Engineer: The binder covers a surface of a bacterial DUF6883 domain-containing protein where helices rich in lysine and arginine meet strands bearing hydrophobic and charged side chains.

The target is: MRLPHGDQAIVEMVKLQEYCLSPTHPRGRHKARVFAAVLGITADNAEILRDALLRAALAGDAILTSQDAFGQRYVIDFQMQGPRGTAIVRSAWIVRTGEHIPRLTSCYVR

The starting minibinder is: QEEEFYFYYFFFEDVKAIARAAGDKDLYFEADEIQDDLVTAKDQGNYEAFQDIVSKTYEKIKKLALELLNQ

Here is the predicted structure of the unmutated complex.
Amino acid sequence: MRLPHGDQAIVEMVKLQEYCLSPTHPRGRHKARVFAAVLGITADNAEILRDALLRAALAGDAILTSQDAFGQRYVIDFQMQGPRGTAIVRSAWIVRTGEHIPRLTSCYVR
Amino acid sequence: QEEEFYFYYFFFEDVKAIARAAGDKDLYFEADEIQDDLVTAKDQGNYEAFQDIVSKTYEKIKKLALELLNQ
Repeated sequence: MRLPHGDQAIVEMVKLQEYCLSPTHPRGRHKARVFAAVLGITADNAEILRDALLRAALAGDAILTSQDAFGQRYVIDFQMQGPRGTAIVRSAWIVRTGEHIPRLTSCYVR
Repeated sequence: QEEEFYFYYFFFEDVKAIARAAGDKDLYFEADEIQDDLVTAKDQGNYEAFQDIVSKTYEKIKKLALELLNQ
């Protein structure tokens, strides 16, 4: 299915640069290492990942993974090419209760 | 490895349920993010990352969840 309102999806650069692609984040560094090694994506060229995530939010196949009092959660797997190669990226999204716009919560190379 | 993964996966699922019942959004989303990090490590076959995450989060989150249950 399509991500609800995926054309208005939010991908915060801070989420990418300070978590998913951060080599110093206590937990995100494990994601960042793989992004750099496999795709050549780091905090310095995070726009490549942001643009791919926005394309995935618009046109990718979303799977509803859970819903509860805080919102509905979706996963989109998509293939992307970076400077070092191609990989499948899993992205996680939330539509918070009382909102309609999906927000990126995390992503990693599969 | 797989039994250890499910132990911590469901541990953080329980923390999310406790936080949800208490209305504690901060604990809920922190537990949710840690659980996602564990799923990531498992999906990537990265046991070192899995152990690193558990060692840094389990005791702290357990303490916070128990404090909510004792309110």

Analyst: Every structure here, and every verdict on binding, is computed rather than measured. Mutations are made in the binder, always on the baseline, the best design so far.

Engineer: Binder Asp37 hydrogen-bonds to target Tyr19 and forms salt bridges with Arg27 and Lys31, while binder Ile53 rests against target Arg27 and His30. Is complex formation favoured or disfavoured by D37Y+I53H?

Analyst: Disfavoured in the prediction, with no reliable pose to show new contacts. Removing an acid from between two positive residues is a plausible cost, though either mutation could be responsible.

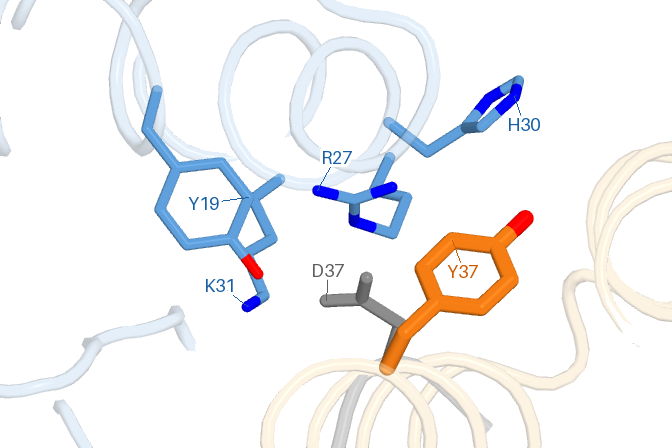
D37Y near target Tyr19, Arg27 and Lys31, with the old side chain gray, the new one orange and target residues blue. In every panel, a dashed line is a polar contact in that particular model; the discussion ignores those that don't recur across predictions.

Engineer: Does Q44F+N46E+A49Y+D52H improve complementarity? Binder Gln44 meets target Tyr108 and the Val109 backbone, and binder Asn46 grazes target Arg33. Binder Ala49 and Asp52 contact target His30, the aspartate also pairing with target Arg29.

Analyst: No, predicted binding worsens, and the placement is uncertain. Crowding around target His30 or losing the salt bridge may contribute.

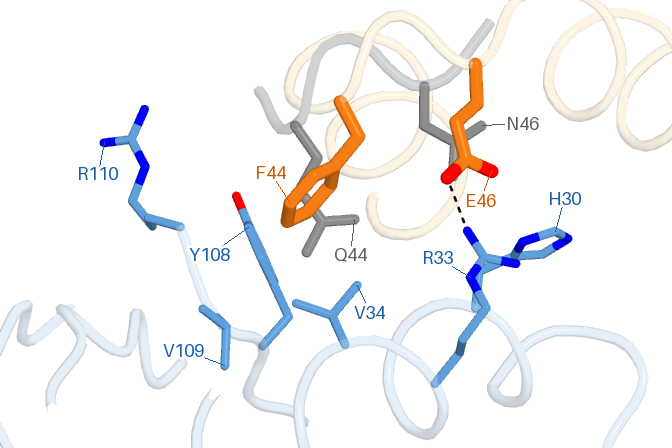
Q44F and N46E near target Arg33, Tyr108 and Val109.

Engineer: What affinity change is expected for D32G+A49V? Binder Asp32 pairs with target Arg73, and binder Ala49 sits against target His30.

Analyst: A predicted decrease, without a dependable pose. Glycine removes the charge and may loosen the binder's second helix, while valine may fit poorly.

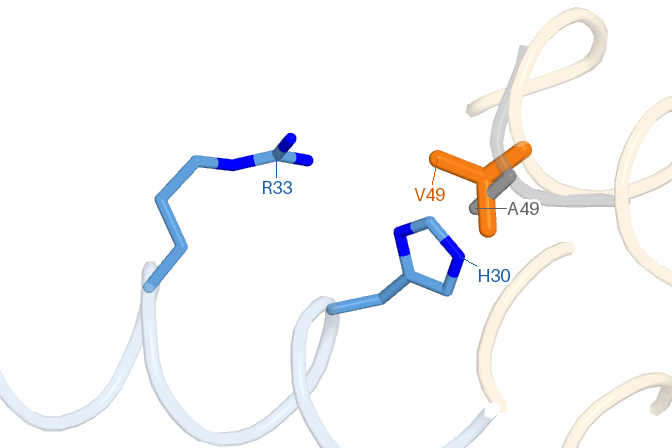
A49V near target His30 and Arg33.

Engineer: Binder Glu33 lies against target Tyr19 and forms a salt bridge with Arg27. Does E33D favour complex formation?

Analyst: It is predicted to disfavour it, leaving the pose unresolved. Aspartate keeps the charge but is one carbon shorter, so reach probably matters.

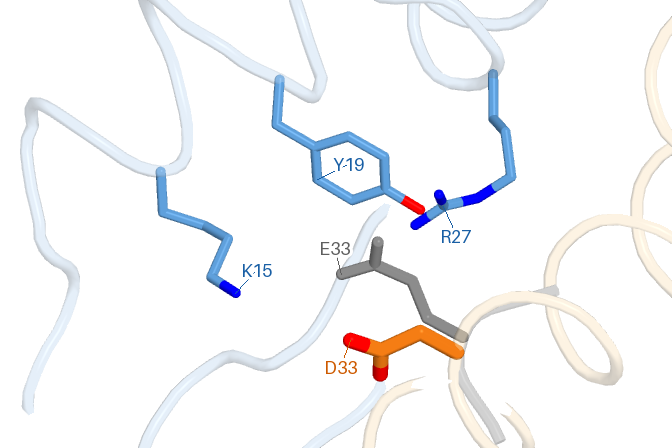
E33D near target Lys15, Tyr19 and Arg27.

Engineer: Does R20K+F29L+I34L+D52T improve the fit? Binder Arg20 pairs with target Asp68 and touches Phe70. Binder Phe29 meets target Phe70 and Ile94, binder Ile34 meets target Arg27, and binder Asp52 holds target Arg29 and His30.

Analyst: No, modelled binding worsens, so the starting design remains the baseline. With no trustworthy pose, the four effects cannot be untangled.

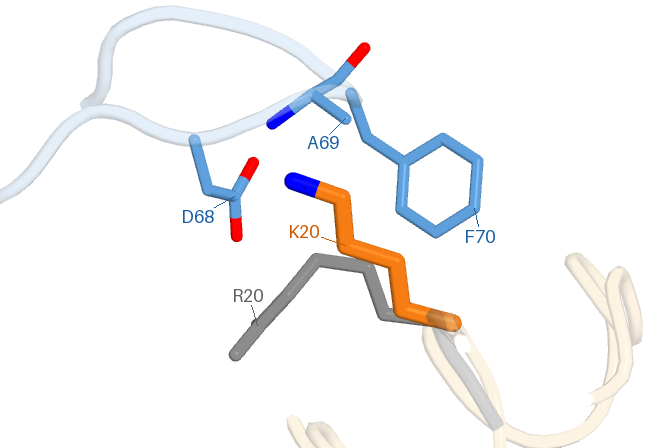
R20K laid onto the baseline pose, near target Asp68 and Phe70.

Engineer: What affinity change is expected for R20V+K62R? Binder Arg20 has those contacts with target Asp68 and Phe70, while binder Lys62 has no consistent partner.

Analyst: A large predicted increase, making this the baseline. Val20 keeps target Phe70 but loses the salt bridge, and Arg62 finds no steady contact. Binder Tyr28 gains packing against target Asp68, while binder Phe29 and Gln44 lose theirs against target Phe70 and Tyr108, respectively. A compact, uncharged side chain may suit the Phe70 ring, but the contacts hardly explain so large a gain.

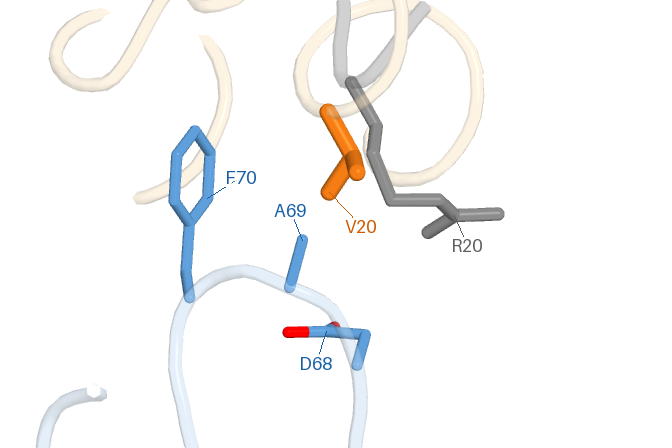
R20V near target Asp68, Ala69 and Phe70.

Engineer: Binder Tyr28 hydrogen-bonds to target Asp68 and leans on Phe70, and binder Val39 brushes target Tyr108. Is complex formation favoured by Y28S+V39S?

Analyst: It is strongly disfavoured in the prediction, with no clear pose to explain why. Two serines together might destabilise the second helix.

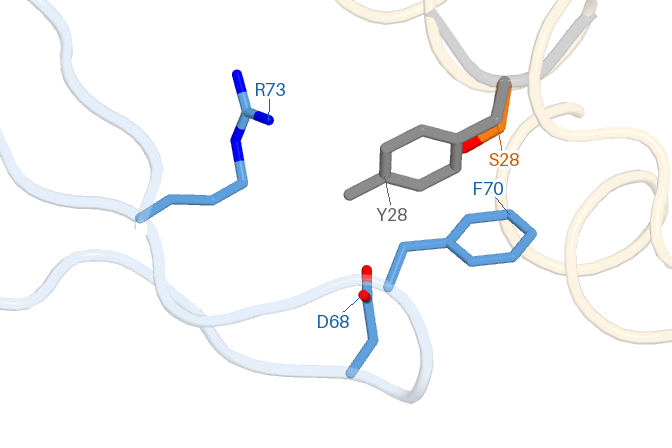
Y28S laid onto the baseline pose, near target Asp68, Phe70 and Arg73.

Engineer: Does D36A+D43I improve complementarity? Binder Asp36 bonds with target Lys31 and Ser106, and binder Asp43 with target Tyr108 and Arg110.

Analyst: No, computed binding worsens sharply, and new contacts are uncertain. Losing the salt bridge to target Arg110 may contribute, though neither mutation is isolated.

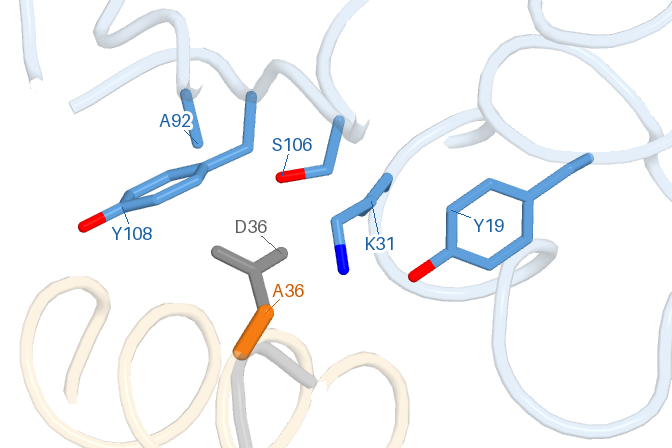
D36A laid onto the baseline pose, near target Lys31, Ser106 and Tyr108.

Engineer: What should happen to affinity with F29E+D37N? Binder Phe29 touches target Ile94, and binder Asp37 engages target Tyr19, Arg27 and Lys31.

Analyst: A large predicted decrease, with no reliable placement. Putting a charge beside isoleucine and neutralising a well-paired acid could both hurt.

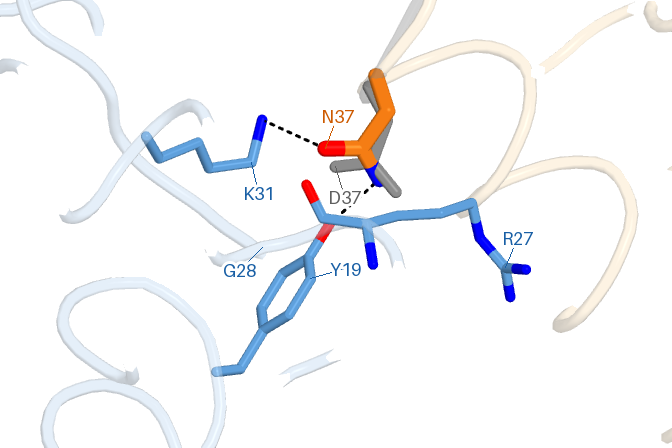
D37N near target Tyr19, Arg27 and Lys31.

Engineer: Binder Asp24, in a loop, skims target Phe70, and binder Ala49 abuts target His30. Is association favoured or disfavoured by D24E+A49E?

Analyst: Heavily disfavoured, by prediction, and the pose is unsettled. Every larger residue at binder position 49 accompanies a loss, suggesting limited room, although other mutations are always present.

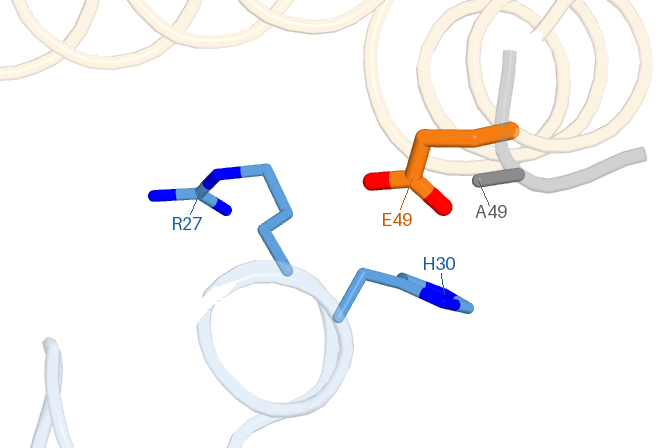
A49E near target Arg27 and His30.

Engineer: Does E33D+T40W improve the fit? In this baseline, binder Glu33 pairs with target Lys15 and Arg27. Binder Thr40 hydrogen-bonds to target Lys31 and touches Tyr108.

Analyst: No, predicted binding is far worse. Asp33 only grazes the glutamate's partners, while Trp40 lies against target His30, Lys31 and Tyr108. Binder Asp36 loses its polar bonds, and binder Asp43 its hydrogen bond, despite some new packing elsewhere. E33D is unfavourable alone, and tryptophan may also displace its neighbours.

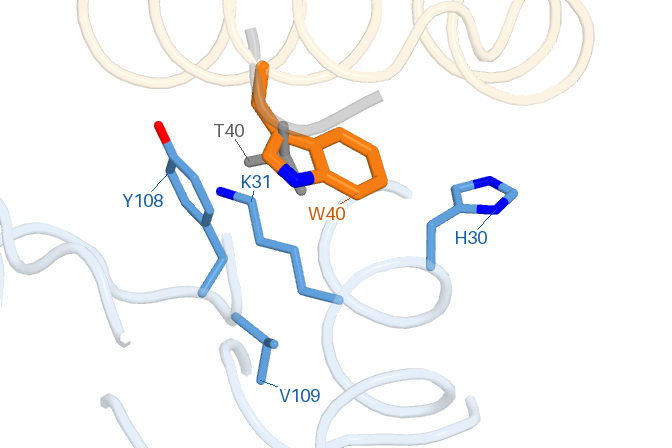
T40W near target His30, Lys31 and Tyr108.

Engineer: What is the expected affinity change for D32E+E33Y? Binder Asp32 pairs with target Arg73, and binder Glu33 with target Lys15 and Arg27.

Analyst: A steep computed decrease, without a credible pose. Tyrosine cannot replace those salt bridges, a likely cost, though the longer acid might also matter.

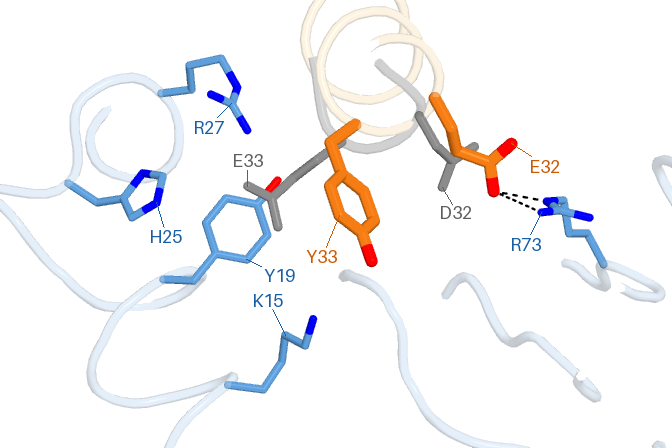
D32E and E33Y near target Lys15, Arg27 and Arg73.

Engineer: Binder Lys25 rests on target Phe70, and binder Val39 brushes target Tyr108. Is complex formation favoured by K25E+V39S?

Analyst: Favoured in the prediction, so both enter the baseline. Glu25 and Ser39 keep those contacts, and binder Asp36 gains packing against target Ser106 and Tyr108. Extra negative charge may suit this basic surface. Serine at 39 is evidently tolerable in this combination.

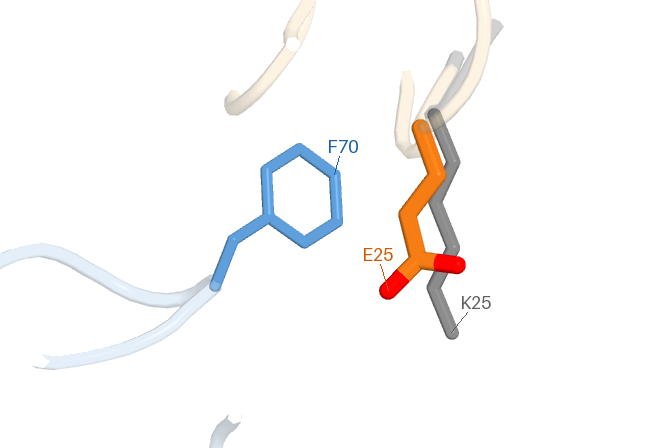
K25E beside target Phe70.

Engineer: Does T40A improve complementarity? Binder Thr40 sits against target Lys31 and Tyr108, hydrogen-bonding to the lysine.

Analyst: Yes, modelled binding improves, and this becomes the baseline. Ala40 keeps both neighbours without the hydrogen bond, while binder Ile53 slips off target Arg27. Alanine probably fits this spot more easily, and it generally suits helices better than threonine.

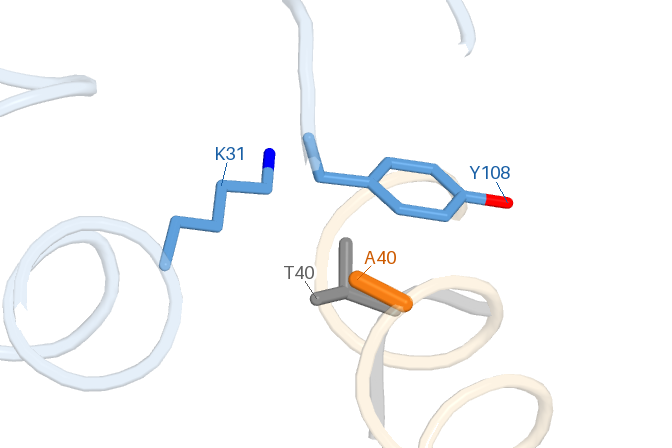
T40A near target Lys31 and Tyr108.

Engineer: What affinity change is expected for E25Q+D43N? Binder Glu25 touches target Phe70, while binder Asp43 hydrogen-bonds to target Tyr108 and pairs with Arg110.

Analyst: A predicted decrease. Both amides stay against those neighbours, and binder Ile53 regains target Arg27, but Asn43 lacks the hydrogen bond and salt bridge. Lost charge at either position is a likely cause.

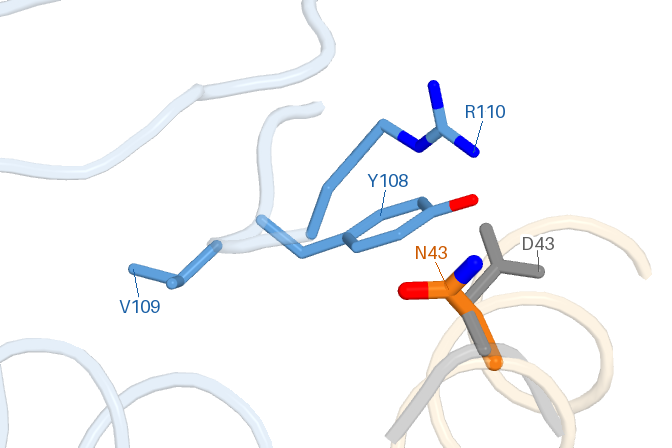
D43N near target Tyr108 and Arg110.

Engineer: Is association favoured or disfavoured by Y28A+D36I+N46D+K56V? Binder Tyr28 contacts target Asp68 and Phe70, and binder Asp36 contacts target Lys31, Ser106 and Tyr108. Binder Asn46 has no steady partner, and binder Lys56 sits near the similarly charged target Arg29.

Analyst: Favoured, by prediction, and all four join the baseline. Ala28 keeps only target Phe70. Ile36 gives up the polar bonds and nestles against target Ala92, Ser106 and Tyr108. Asp46 gains a salt bridge to target Arg33, and Val56 skims target Pro26 and Arg27, the latter again touching binder Ile53. Hydrophobic packing, the new charge pair and reduced repulsion may each help.

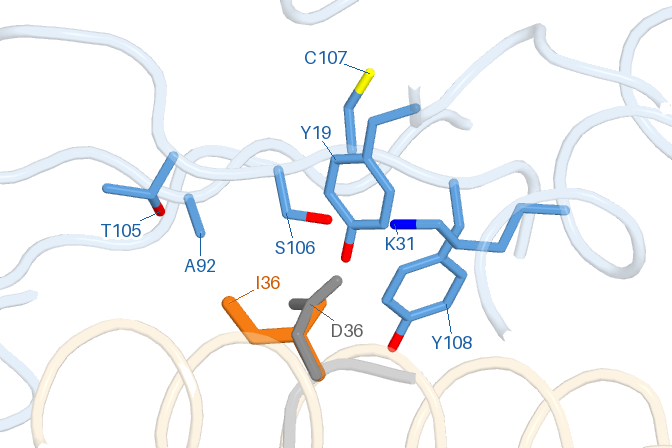
D36I near target Lys31, Ala92, Ser106 and Tyr108.

Engineer: Does D24Y+E33K improve complementarity? Binder Asp24 grazes target Phe70, and binder Glu33 pairs with target Lys15 and Arg27 beside Tyr19.

Analyst: No, predicted binding worsens greatly, with no dependable pose, and the baseline stands. Lysine probably repels the glutamate's former partners, while the tyrosine's share is unknown.

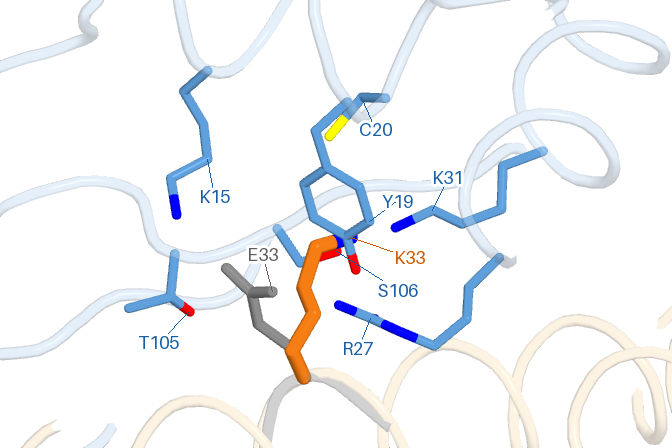
E33K laid onto the baseline pose, near target Lys15, Tyr19 and Arg27.

Engineer: Which design is best overall?

Analyst: The one carrying R20V+K25E+Y28A+D36I+V39S+T40A+N46D+K56V+K62R. It is predicted to bind far better than the start, with a confidently modelled interface.

Its sequence is: QEEEFYFYYFFFEDVKAIAVAAGDEDLAFEADEIQIDLSAAKDQGDYEAFQDIVSVTYEKIRKLALELLNQ

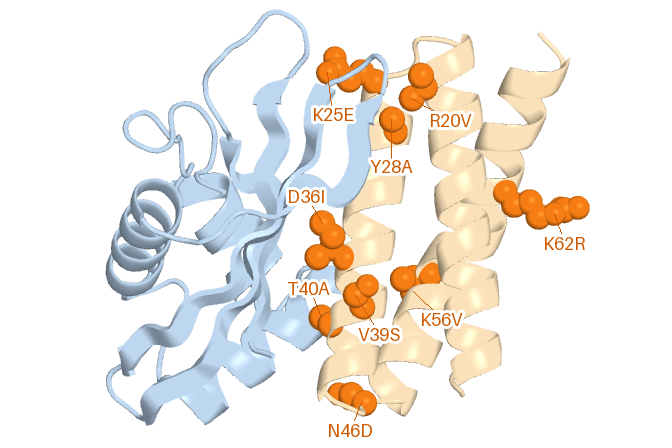
The final complex, with the target pale blue, the binder pale orange and side chains that differ from the start as orange spheres.

Engineer: What does this target want from a binder?

Analyst: The predictions favour acids facing its positive residues, mostly from the binder's second helix. Binder Glu33 reaches target Lys15 and Arg27, and binder Asp37 meets target Tyr19, Arg27 and Lys31. Around them, binder Glu25, Asp32, Asp43, Asp46 and Asp52 pair with target Arg96, Arg73, Arg110, Arg33 and Arg29, respectively.

They also favour nonpolar packing: binder Val20 and Ala28 on target Phe70, binder Phe29 and Ile36 on the target's strands, and small alanines at binder positions 40 and 49.

They argue against shortening or reversing the acid at binder position 33, neutralising 37 or 43, and adding bulk at 40 or 49. Only E33D and T40A appear alone, so the other preferences are inferred from combinations. Not every salt bridge needs keeping, since those at binder positions 20 and 36 give way to hydrophobic side chains in variants with better predicted binding.